Q: What chemical problem does this site pose to a binder?
A: The target is EEF1A lysine methyltransferase 3, an enzyme that methylates a translation elongation factor, and the binder is a nanobody. The target's site mixes two characters. Helix residues P157, P160, L161 and F195 offer a greasy surface, while Q137, H138, Q167, H194, Q198 and H199 surround it with polar groups, and R221, R227, H228 and H229 add basic or potentially basic ones. A binder has to bury aromatic surface on the first kind and find polar partners among the second. All structures and binding effects here are computed, not measured, and no experiment has tested them.

Target sequence: MASSRPDPEPEPESVFPREVRLFTDSYSESSRFCFCGHELSITQNFGSRLGVAARVWDAALSLCNFFESQNVDFRGKKVIELGAGTGIVGILAALQGGDVTITDLPLVLEQIQENVRANVPSGGRAKVCALSWGMDQHGFPGNYDLVLGADIVYLEPTFPLLLGTLQHLCGPHGTIYLASKMREEHGTESFFQHFLPQHFQLELAQRDEDANVNIYRARHREGRPARHHPSC
Starting nanobody sequence: QVQLVESGGGLVQAGGSLRLSCAASGFTVSENDMYWYRQAPGKEREWVAAIFVKEDRTEYADSVKGRFTISRDNAKNTVYLQMNSLKPEDTAVYYCYVYYDSFYWGQGTQVTVSA

This is the structural model for those sequences.
């Protein structure tokens, strides 16, 4: 029979004792992560207006582990990351030799740039750009070899915009990797069951039961059979 | 030039119905996924309905399932949104949206549902 003892003593109450604290409650924390033989120092700007973009999520860590365990080859690849947050996934791709564009909304870019400067040597190929899905993806080529996203499928209103953005960015032979924590309340399953398969051949590349993270791999559907017509 | 023009909005009592139209030019509706969005005052735009090229499959936001129906008339190059059992919270500007060679939005049509 399990013990009925109460939990340990409560932690001190979180306080907003004064109006001044509300103006100064933002802070940063740097954490170390190791992937592919690289040690990454990632700053997370908590309590800021960044919200969910402030931190490294389980899906981002799962995707980095997946790239390491599968020896995904970034060398010579054009890579774009969507909804990067801290930038950890795109930074890893750059350290692995990718030509990487790391994107999020304008207000997130300063955090990403900070992390790029801390981790990517001056000769590395990582640039940071604003990208609002369904608004400005035309400023980006449609020939990426790899399109990456970690925990970006959580706002149902963005699903059509994300789908169109993926269609634009992913080159004809490109591969999309999306790692998502499978939260029922966000409609995430619907994106992978109903939206993404409309234009992409999709497979579940890995499931992490403990983290509740799925990693999906997607490629353009094979088109119509090539029309062979000797016109020359 | 790609253009989307919405029409059919108006004032309706709760429980009523409206049909919105999105007349498209510059591309072929039957060859492209088509979407409806809406934006209530002070809120972000939200997705409402989709009709996909593949098998004319339709999808809806949970808030409108069973009440709204998206369809298209390929001869008229037009997409429709049939809205039944309207509620005050359906009050919004409704937009047609397509990804073709770029992203295109219509200018919107106002739907107002009075209690």
């Amino acid at each position: 029979m399990a013990s009925s003892r109460p939990d340990p003593e409560p932690e001190p109450e979180s306080v907003f004792p004064r109006e001044v604290r509300l103006f100064t409650d933002s802070y940063s924390e740097s954490s170390r992560f190791c992937f592919c033989g690289h040690e990454l120092s990632i700053t997370q700007n908590f309590g800021s207006r960044l919200g969910v973009a402030a931190r490294v999520w389980d899906a981002a860590l799962s995707l980095c582990n997946f790239f390491e365990s599968q020896n995904v080859d970034f060398r010579g690849k054009k890579v774009i990351e969507l909804g990067a947050g801290t930038g950890i996934v795109g930074i890893l791709a750059a350290l692995q030799g990718g030509d990487v564009t790391i994107t999020d909304l304008p207000l997130v870019l300063e955090q990403i740039q900070e992390n790029v400067r801390a981790n990517v040597p001056s000769g590395g190929r990582a640039k940071v750009c604003a990208l609002s899905w369904g608004m400005d993806q035309h400023g980006f080529p449609g020939n990426y070899d790899l399109v990456l996203g970690a925990d970006i499928v959580y706002l149902e209103p963005t699903f059509p915009l994300l789908l169109g953005t993926l269609q634009h960015l992913c080159g004809p032979h490109g591969t999309i990797y999306l790692a998502s924590k499978m939260r029922e309340e966000h409609g995430t399953e619907s994106f992978f069951q109903h939206f993404l398969p409309q234009h992409f051949q999709l497979e579940l590349a890995q499931r992490d039961e403990d983290a509740n993270v799925n990693i999906y791999r997607a490629r353009h559907r094979e088109g119509r059979p090539a029309r062979h017509h000797p016109s020359c | 030039q790609v253009q989307l023009v919405e029409s059919g909005g108006g004032l309706v009592q709760a429980g009523g119905s409206l049909r919105l139209s999105c007349a498209a030019s510059g591309f072929t509706v039957s060859e492209n996924d088509m979407y409806w969005y809406r934006q209530a005052p002070g809120k972000e735009r939200e997705w409402v309905a989709a009709i996909f090229v593949k098998e004319d499959r339709t999808e809806y936001a949970d808030s409108v399932k069973g009440r709204f129906t998206i369809s298209r008339d390929n001869a008229k190059n037009t997409v429709y949104l049939q809205m039944n059992s309207l509620k005050p919270e359906d009050t919004a500007v409704y937009y047609c949206y397509v990804y073709y060679d770029s992203f295109y939005w219509g200018q919107g049509t106002q739907v107002t549902v009075s209690a």

Binder residues are counted straight along the chain shown, not in an antibody numbering scheme. Each mutant is compared with the running best, which at the outset is the starting nanobody.

Q: Predict the direction in which Y97I shifts affinity for the target.
A: Downward; affinity likely drops, and by a wide margin, so Y97 stays. This CDR3 tyrosine lies against the target's L161. With isoleucine the model no longer settles on a reliable complex, so no new contacts can be read. Isoleucine is greasy too, so the likely loss is the tyrosine's larger aromatic surface.

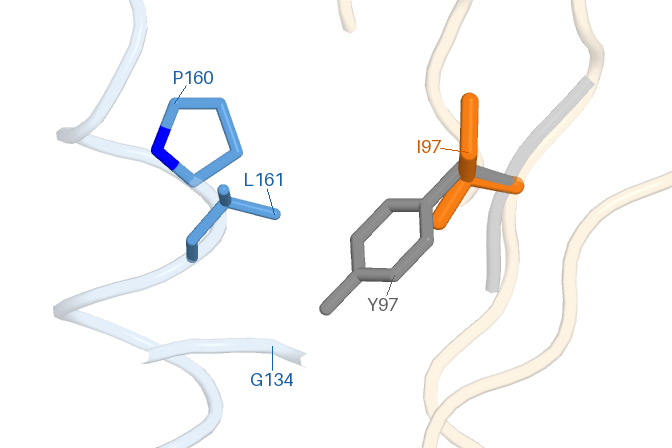
Close-up of Y97I laid onto the earlier design's pose, with target residues G134, P160 and L161; the old side chain is gray, the new one orange and the target's residues blue. Here and below, any dashes link polar atoms that lie close in one sampled model; the text counts only contacts that most of the models share.

Q: Is the Y35R/E59I variant predicted to be the better binder here?
A: No, predicted far worse, and neither swap is kept. In the running best, Y35 in CDR1 rests on the target's P160, and E59 in CDR2 lies against its H194. The double mutant gives no dependable complex. Arginine brings charge to a proline contact and isoleucine removes a polar group beside a histidine; either could hurt, and the pair cannot say which does.

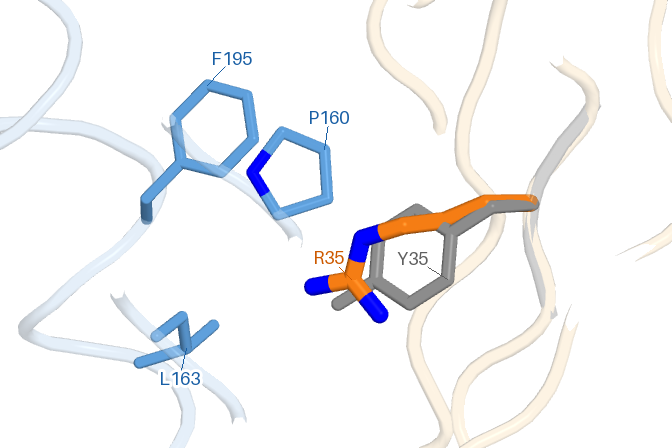
Close-up of Y35R laid onto the earlier design's pose, with target residues P160, L163 and F195.

Q: How does E59L/Y99T change affinity for the target?
A: Probably lowers it, by a large amount, so the running best is unchanged. E59 touches the target's H194 from CDR2, while Y99 in CDR3 covers G164, Q167 and H168. The model cannot place this mutant with confidence. Threonine is much smaller than tyrosine and probably covers less of that surface, but leucine arrives at the same time, so the blame stays shared.

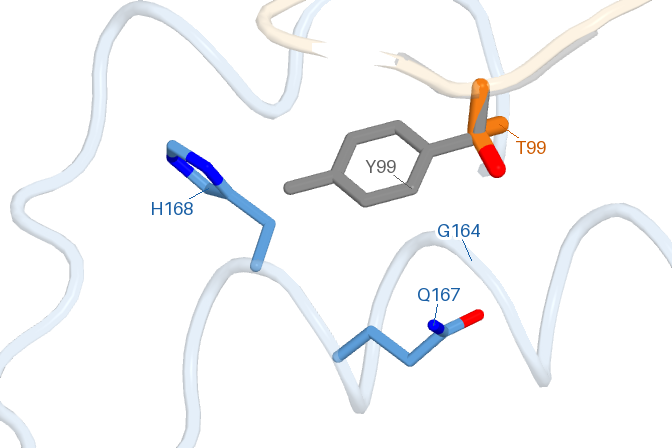
Close-up of Y99T laid onto the earlier design's pose, with target residues G164, Q167 and H168.

Q: Predict the direction in which D33F shifts affinity for the target.
A: Downward; affinity likely drops steeply, and D33 remains. This CDR1 aspartate hydrogen-bonds to the target's H199 and also lies against it. With phenylalanine, the predicted complex loses its certainty. The new side chain is bulkier and cannot replace the aspartate's hydrogen bond, which probably explains the fall.

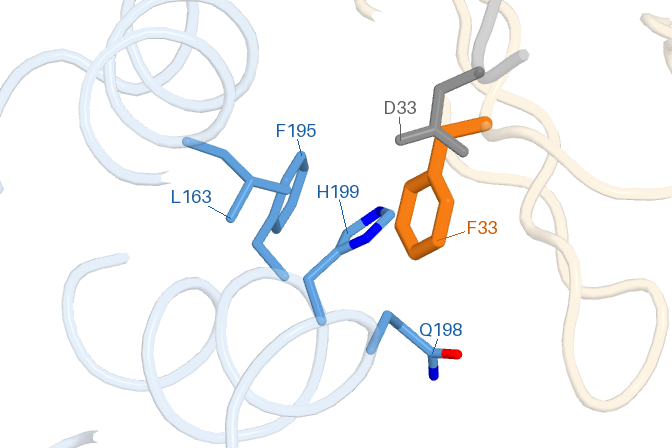
Close-up of D33F, with target residues L163, F195, Q198 and H199.

Q: Is the R57N variant predicted to be the better binder here?
A: Yes, predicted far better, and N57 is carried forward. R57 in CDR2 lies against the target's H194. N57 gives up that contact and hydrogen-bonds to Q198 instead. Nearby, K54 now rests on Q198 and Y99 hydrogen-bonds to H168, though W47 no longer touches P157. A short, uncharged polar side chain seems to suit glutamine here, but the changes elsewhere may contribute too.

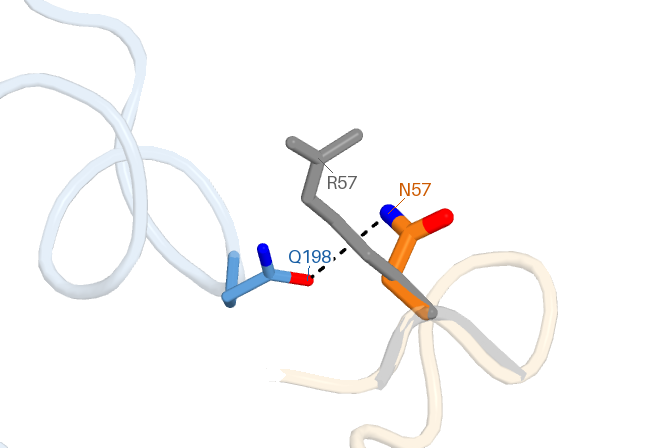
Close-up of R57N, with the old binder laid onto the new pose and target residue Q198 drawn.

Q: How does Y97E change affinity for the target?
A: Probably lowers it, again by a large amount, so the running best keeps Y97. The tyrosine's partner is still the target's L161, and glutamate leaves no trustworthy pose to inspect. Glutamate has no aromatic ring and puts a charge beside a leucine. Since Y97I fares just as badly in the predictions, the missing ring is the reason that fits both mutants.

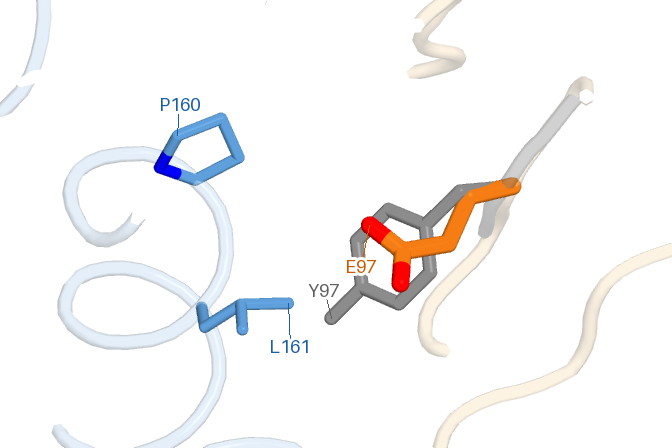
Close-up of Y97E laid onto the earlier design's pose, with target residues P160 and L161.

Q: Predict the direction in which K54R shifts affinity for the target.
A: Upward; affinity likely rises, and R54 joins N57 in the running best. K54, in CDR2, rests on the target's Q198 with its positive charge close to that of R221. R54 keeps the Q198 contact and adds one with R221, although the like charges remain near each other. Y99 loses its hydrogen bond to H168, and S102 its contact with H138. The larger head group of arginine probably gives more contact surface, enough to outweigh those losses.

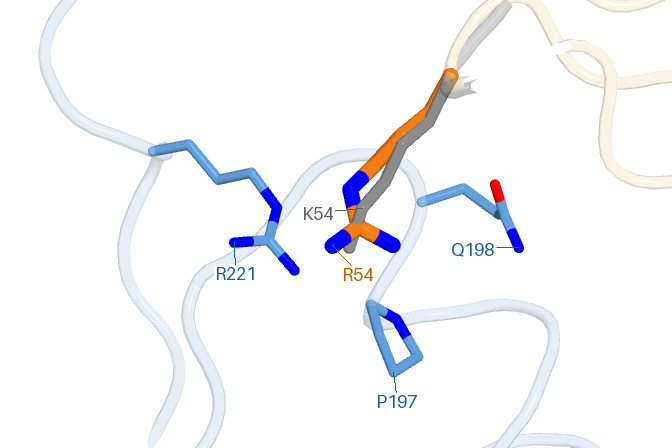
Close-up of K54R, with target residues P197, Q198 and R221.

Q: Is the R54M variant predicted to be the better binder here?
A: No, predicted worse, so R54 is retained. Methionine removes the like charge facing the target's R221, yet it makes only slight contact with P197, Q198 and R221. N57 also loses its hydrogen bond to Q198, while Y99 gains a contact with R227. Relief from repulsion apparently does not repay the weaker hold on this polar patch.

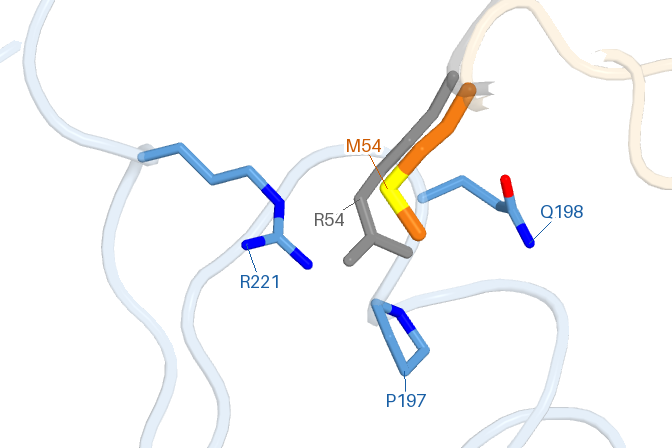
Close-up of R54M, with target residues P197, Q198 and R221.

Q: How does E31D/R54N change affinity for the target?
A: Probably lowers it, and neither swap is adopted. Position 31, in CDR1, only grazes the target's R227, with glutamate or with aspartate. At position 54 the change is larger: R54 rests on Q198 and R221, whereas N54 makes just a light touch on Q198. The shorter side chain probably reaches less of the target, though the paired swaps do not prove that it alone is responsible.

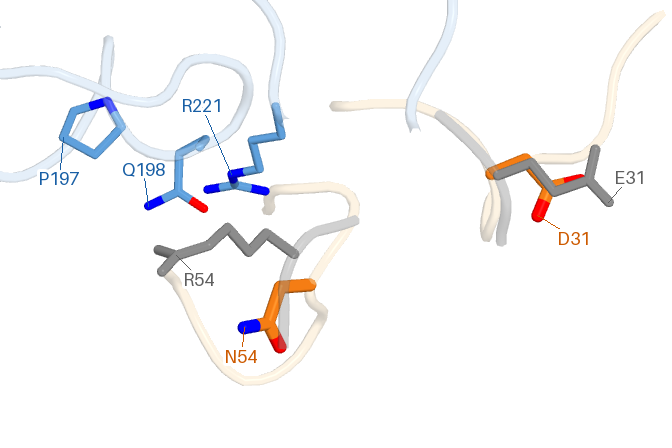
Close-up of R54N and E31D, with target residues P197, Q198 and R221.

Q: Predict the direction in which N32D/Y99D shifts affinity for the target.
A: Upward; affinity likely rises, and both swaps enter the running best. N32, in CDR1, has only a faint contact with the target's R227, while D32 hydrogen-bonds to H228. In CDR3, Y99 lies against G164; D99 instead hydrogen-bonds to Q137 and H138, and its backbone hydrogen-bonds to R227. Acidic side chains plausibly suit an area with an arginine and several histidines. The two swaps arrive together, so their shares of the gain are unknown.

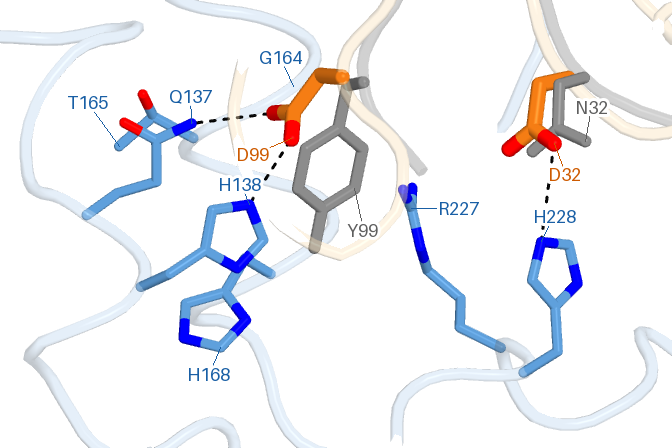
Close-up of Y99D and N32D, with target residues Q137, H138, G164, T165, H168, R227 and H228.

Q: Is the Y100S variant predicted to be the better binder here?
A: No, predicted worse, and Y100 stays. This CDR3 tyrosine lies against the target's H228, while its backbone hydrogen-bonds to R227 and H229. S100 keeps only a marginal contact with R227. F103 picks up H138, but Y37 lets go of P157. Serine is probably too small to replace the tyrosine's broad contact.

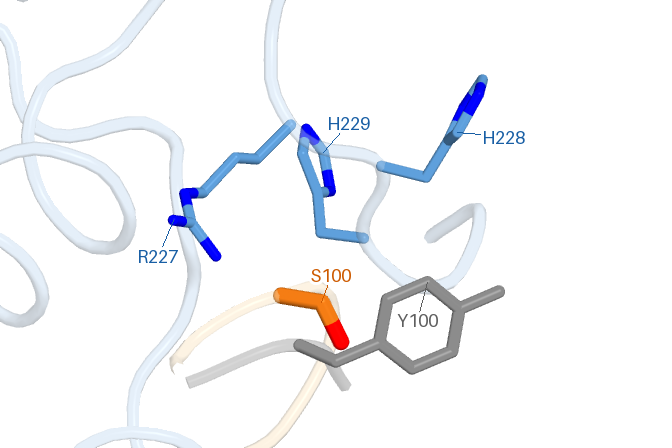
Close-up of Y100S, with target residues R227, H228 and H229.

Q: How does F52G/D99K change affinity for the target?
A: Probably lowers it severely, so F52 and D99 both remain. F52, in CDR2, covers the target's F195 and Q198; D99 hydrogen-bonds to Q137 and H138, with its backbone bonded to R227. The double mutant yields no credible placement. Glycine has no side chain to cover F195, and lysine brings positive charge near R227. Both are plausible faults, and this mutant cannot separate them.

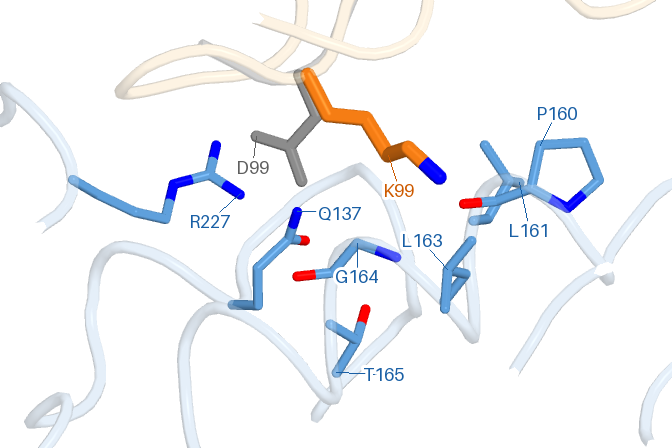
Close-up of D99K laid onto the earlier design's pose, with target residues Q137, P160, L161, L163, G164, T165 and R227.

Q: Is the E59Y variant predicted to be the better binder here?
A: No, predicted comparable, and the running best keeps E59. By this stage E59 both hydrogen-bonds to the target's H194 and lies against it. Y59 loses the hydrogen bond but spreads over S190, H194 and F195. Wider aromatic contact seems to offset the lost polar one.

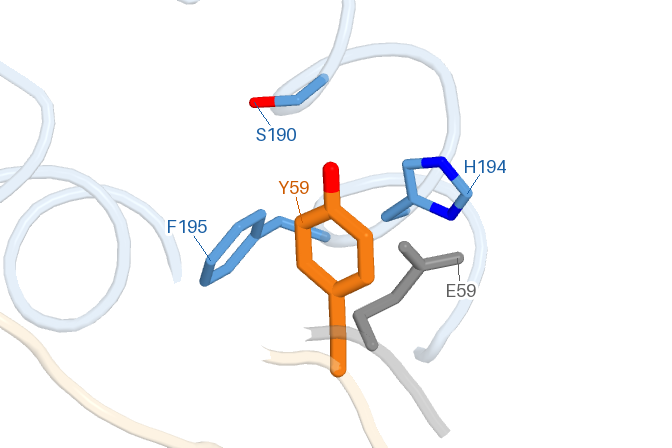
Close-up of E59Y, with target residues S190, H194 and F195.

Q: Predict the direction in which F103R shifts affinity for the target.
A: Downward; affinity likely drops far, and F103 is kept. In the running best this CDR3 phenylalanine sits on the target's G134 and M135. With arginine, the modeled complex becomes unreliable. Trading a greasy ring for a charged chain probably suits the methionine contact poorly.

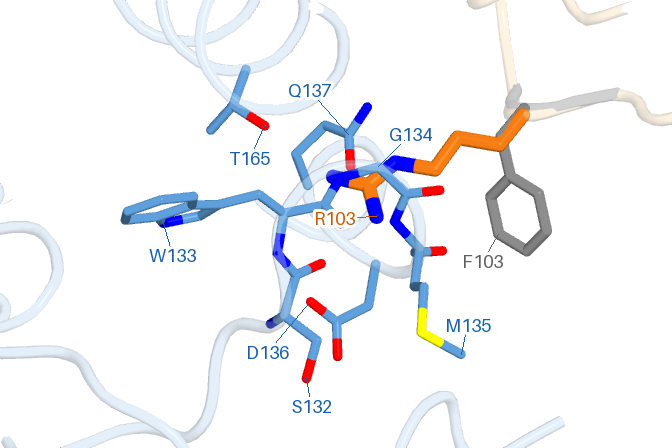
Close-up of F103R laid onto the earlier design's pose, with target residues S132, W133, G134, M135, D136, Q137 and T165.

Q: How does N57G/D99Y change affinity for the target?
A: Probably lowers it by a wide margin, so neither swap is kept. N57 hydrogen-bonds to the target's Q198, whereas G57 has no lasting contact. D99 gives up its hydrogen bonds to Q137, H138 and R227, and Y99 lies on G164 and Q167 instead. The whole binder shifts: Y97 gains P160, F103 gains G164 and W105 gains L161, while D33 no longer rests against H199. The new greasy contacts apparently do not make up for the lost polar ones, but the two swaps cannot be judged apart.

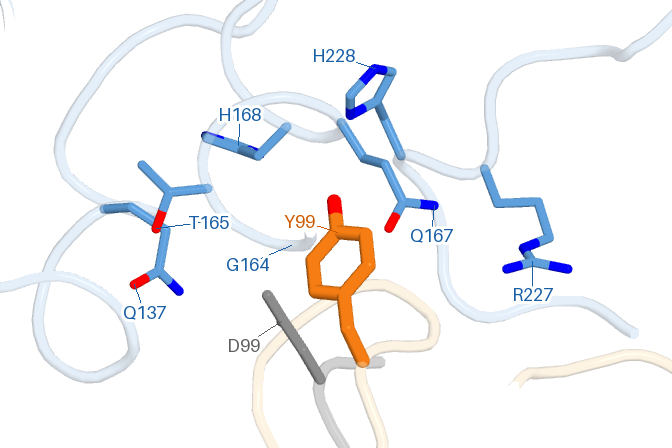
Close-up of D99Y, with target residues Q137, G164, T165, Q167, H168, R227 and H228.

Q: Which design stands as the overall best?
A: The one carrying N32D, K54R, R57N and Y99D, predicted to bind far better than the starting nanobody.

Final nanobody sequence: QVQLVESGGGLVQAGGSLRLSCAASGFTVSEDDMYWYRQAPGKEREWVAAIFVREDNTEYADSVKGRFTISRDNAKNTVYLQMNSLKPEDTAVYYCYVDYDSFYWGQGTQVTVSA

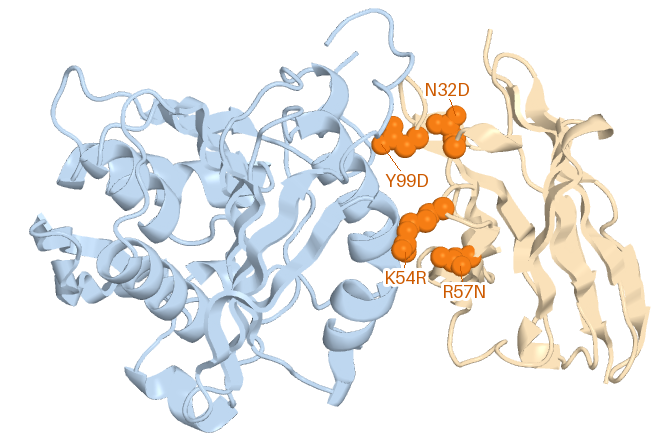
The whole final complex, with the target pale blue, the binder pale orange and the side chains that differ from the start shown as orange spheres.

Q: What does this target want from a binder?
A: The predictions favor aromatic side chains over the greasy surface and well-placed polar ones around it. Y97 on L161 and F103 on G134 and M135 have the clearest support, since single swaps there are predicted to be very costly. Y100 is best left large, as serine is predicted to weaken binding. Y35 on P160 and F52 on F195 and Q198 look worth keeping, but they were changed only alongside other residues. Y37 and W47 also touch the greasy helices, and no mutant tests them.

Among the polar positions, D33 should keep its hydrogen bond to H199. Position 57 favors a short amide that reaches Q198 over a long arginine; glycine appears only in a failing pair. Position 54 favors arginine over lysine, and over methionine, despite the nearby R221; asparagine also looks poor, though it was tried together with E31D. Acids at 32 and 99 suit the histidines and R227 as a pair, with their separate worth unknown. Position 59 accepts glutamate or tyrosine about equally, while isoleucine and leucine there appear only in failing pairs.

What to avoid, then, is charge in place of the aromatics at 97 and 103, bulk in place of D33, and small or weakly touching side chains where broad contact is already made.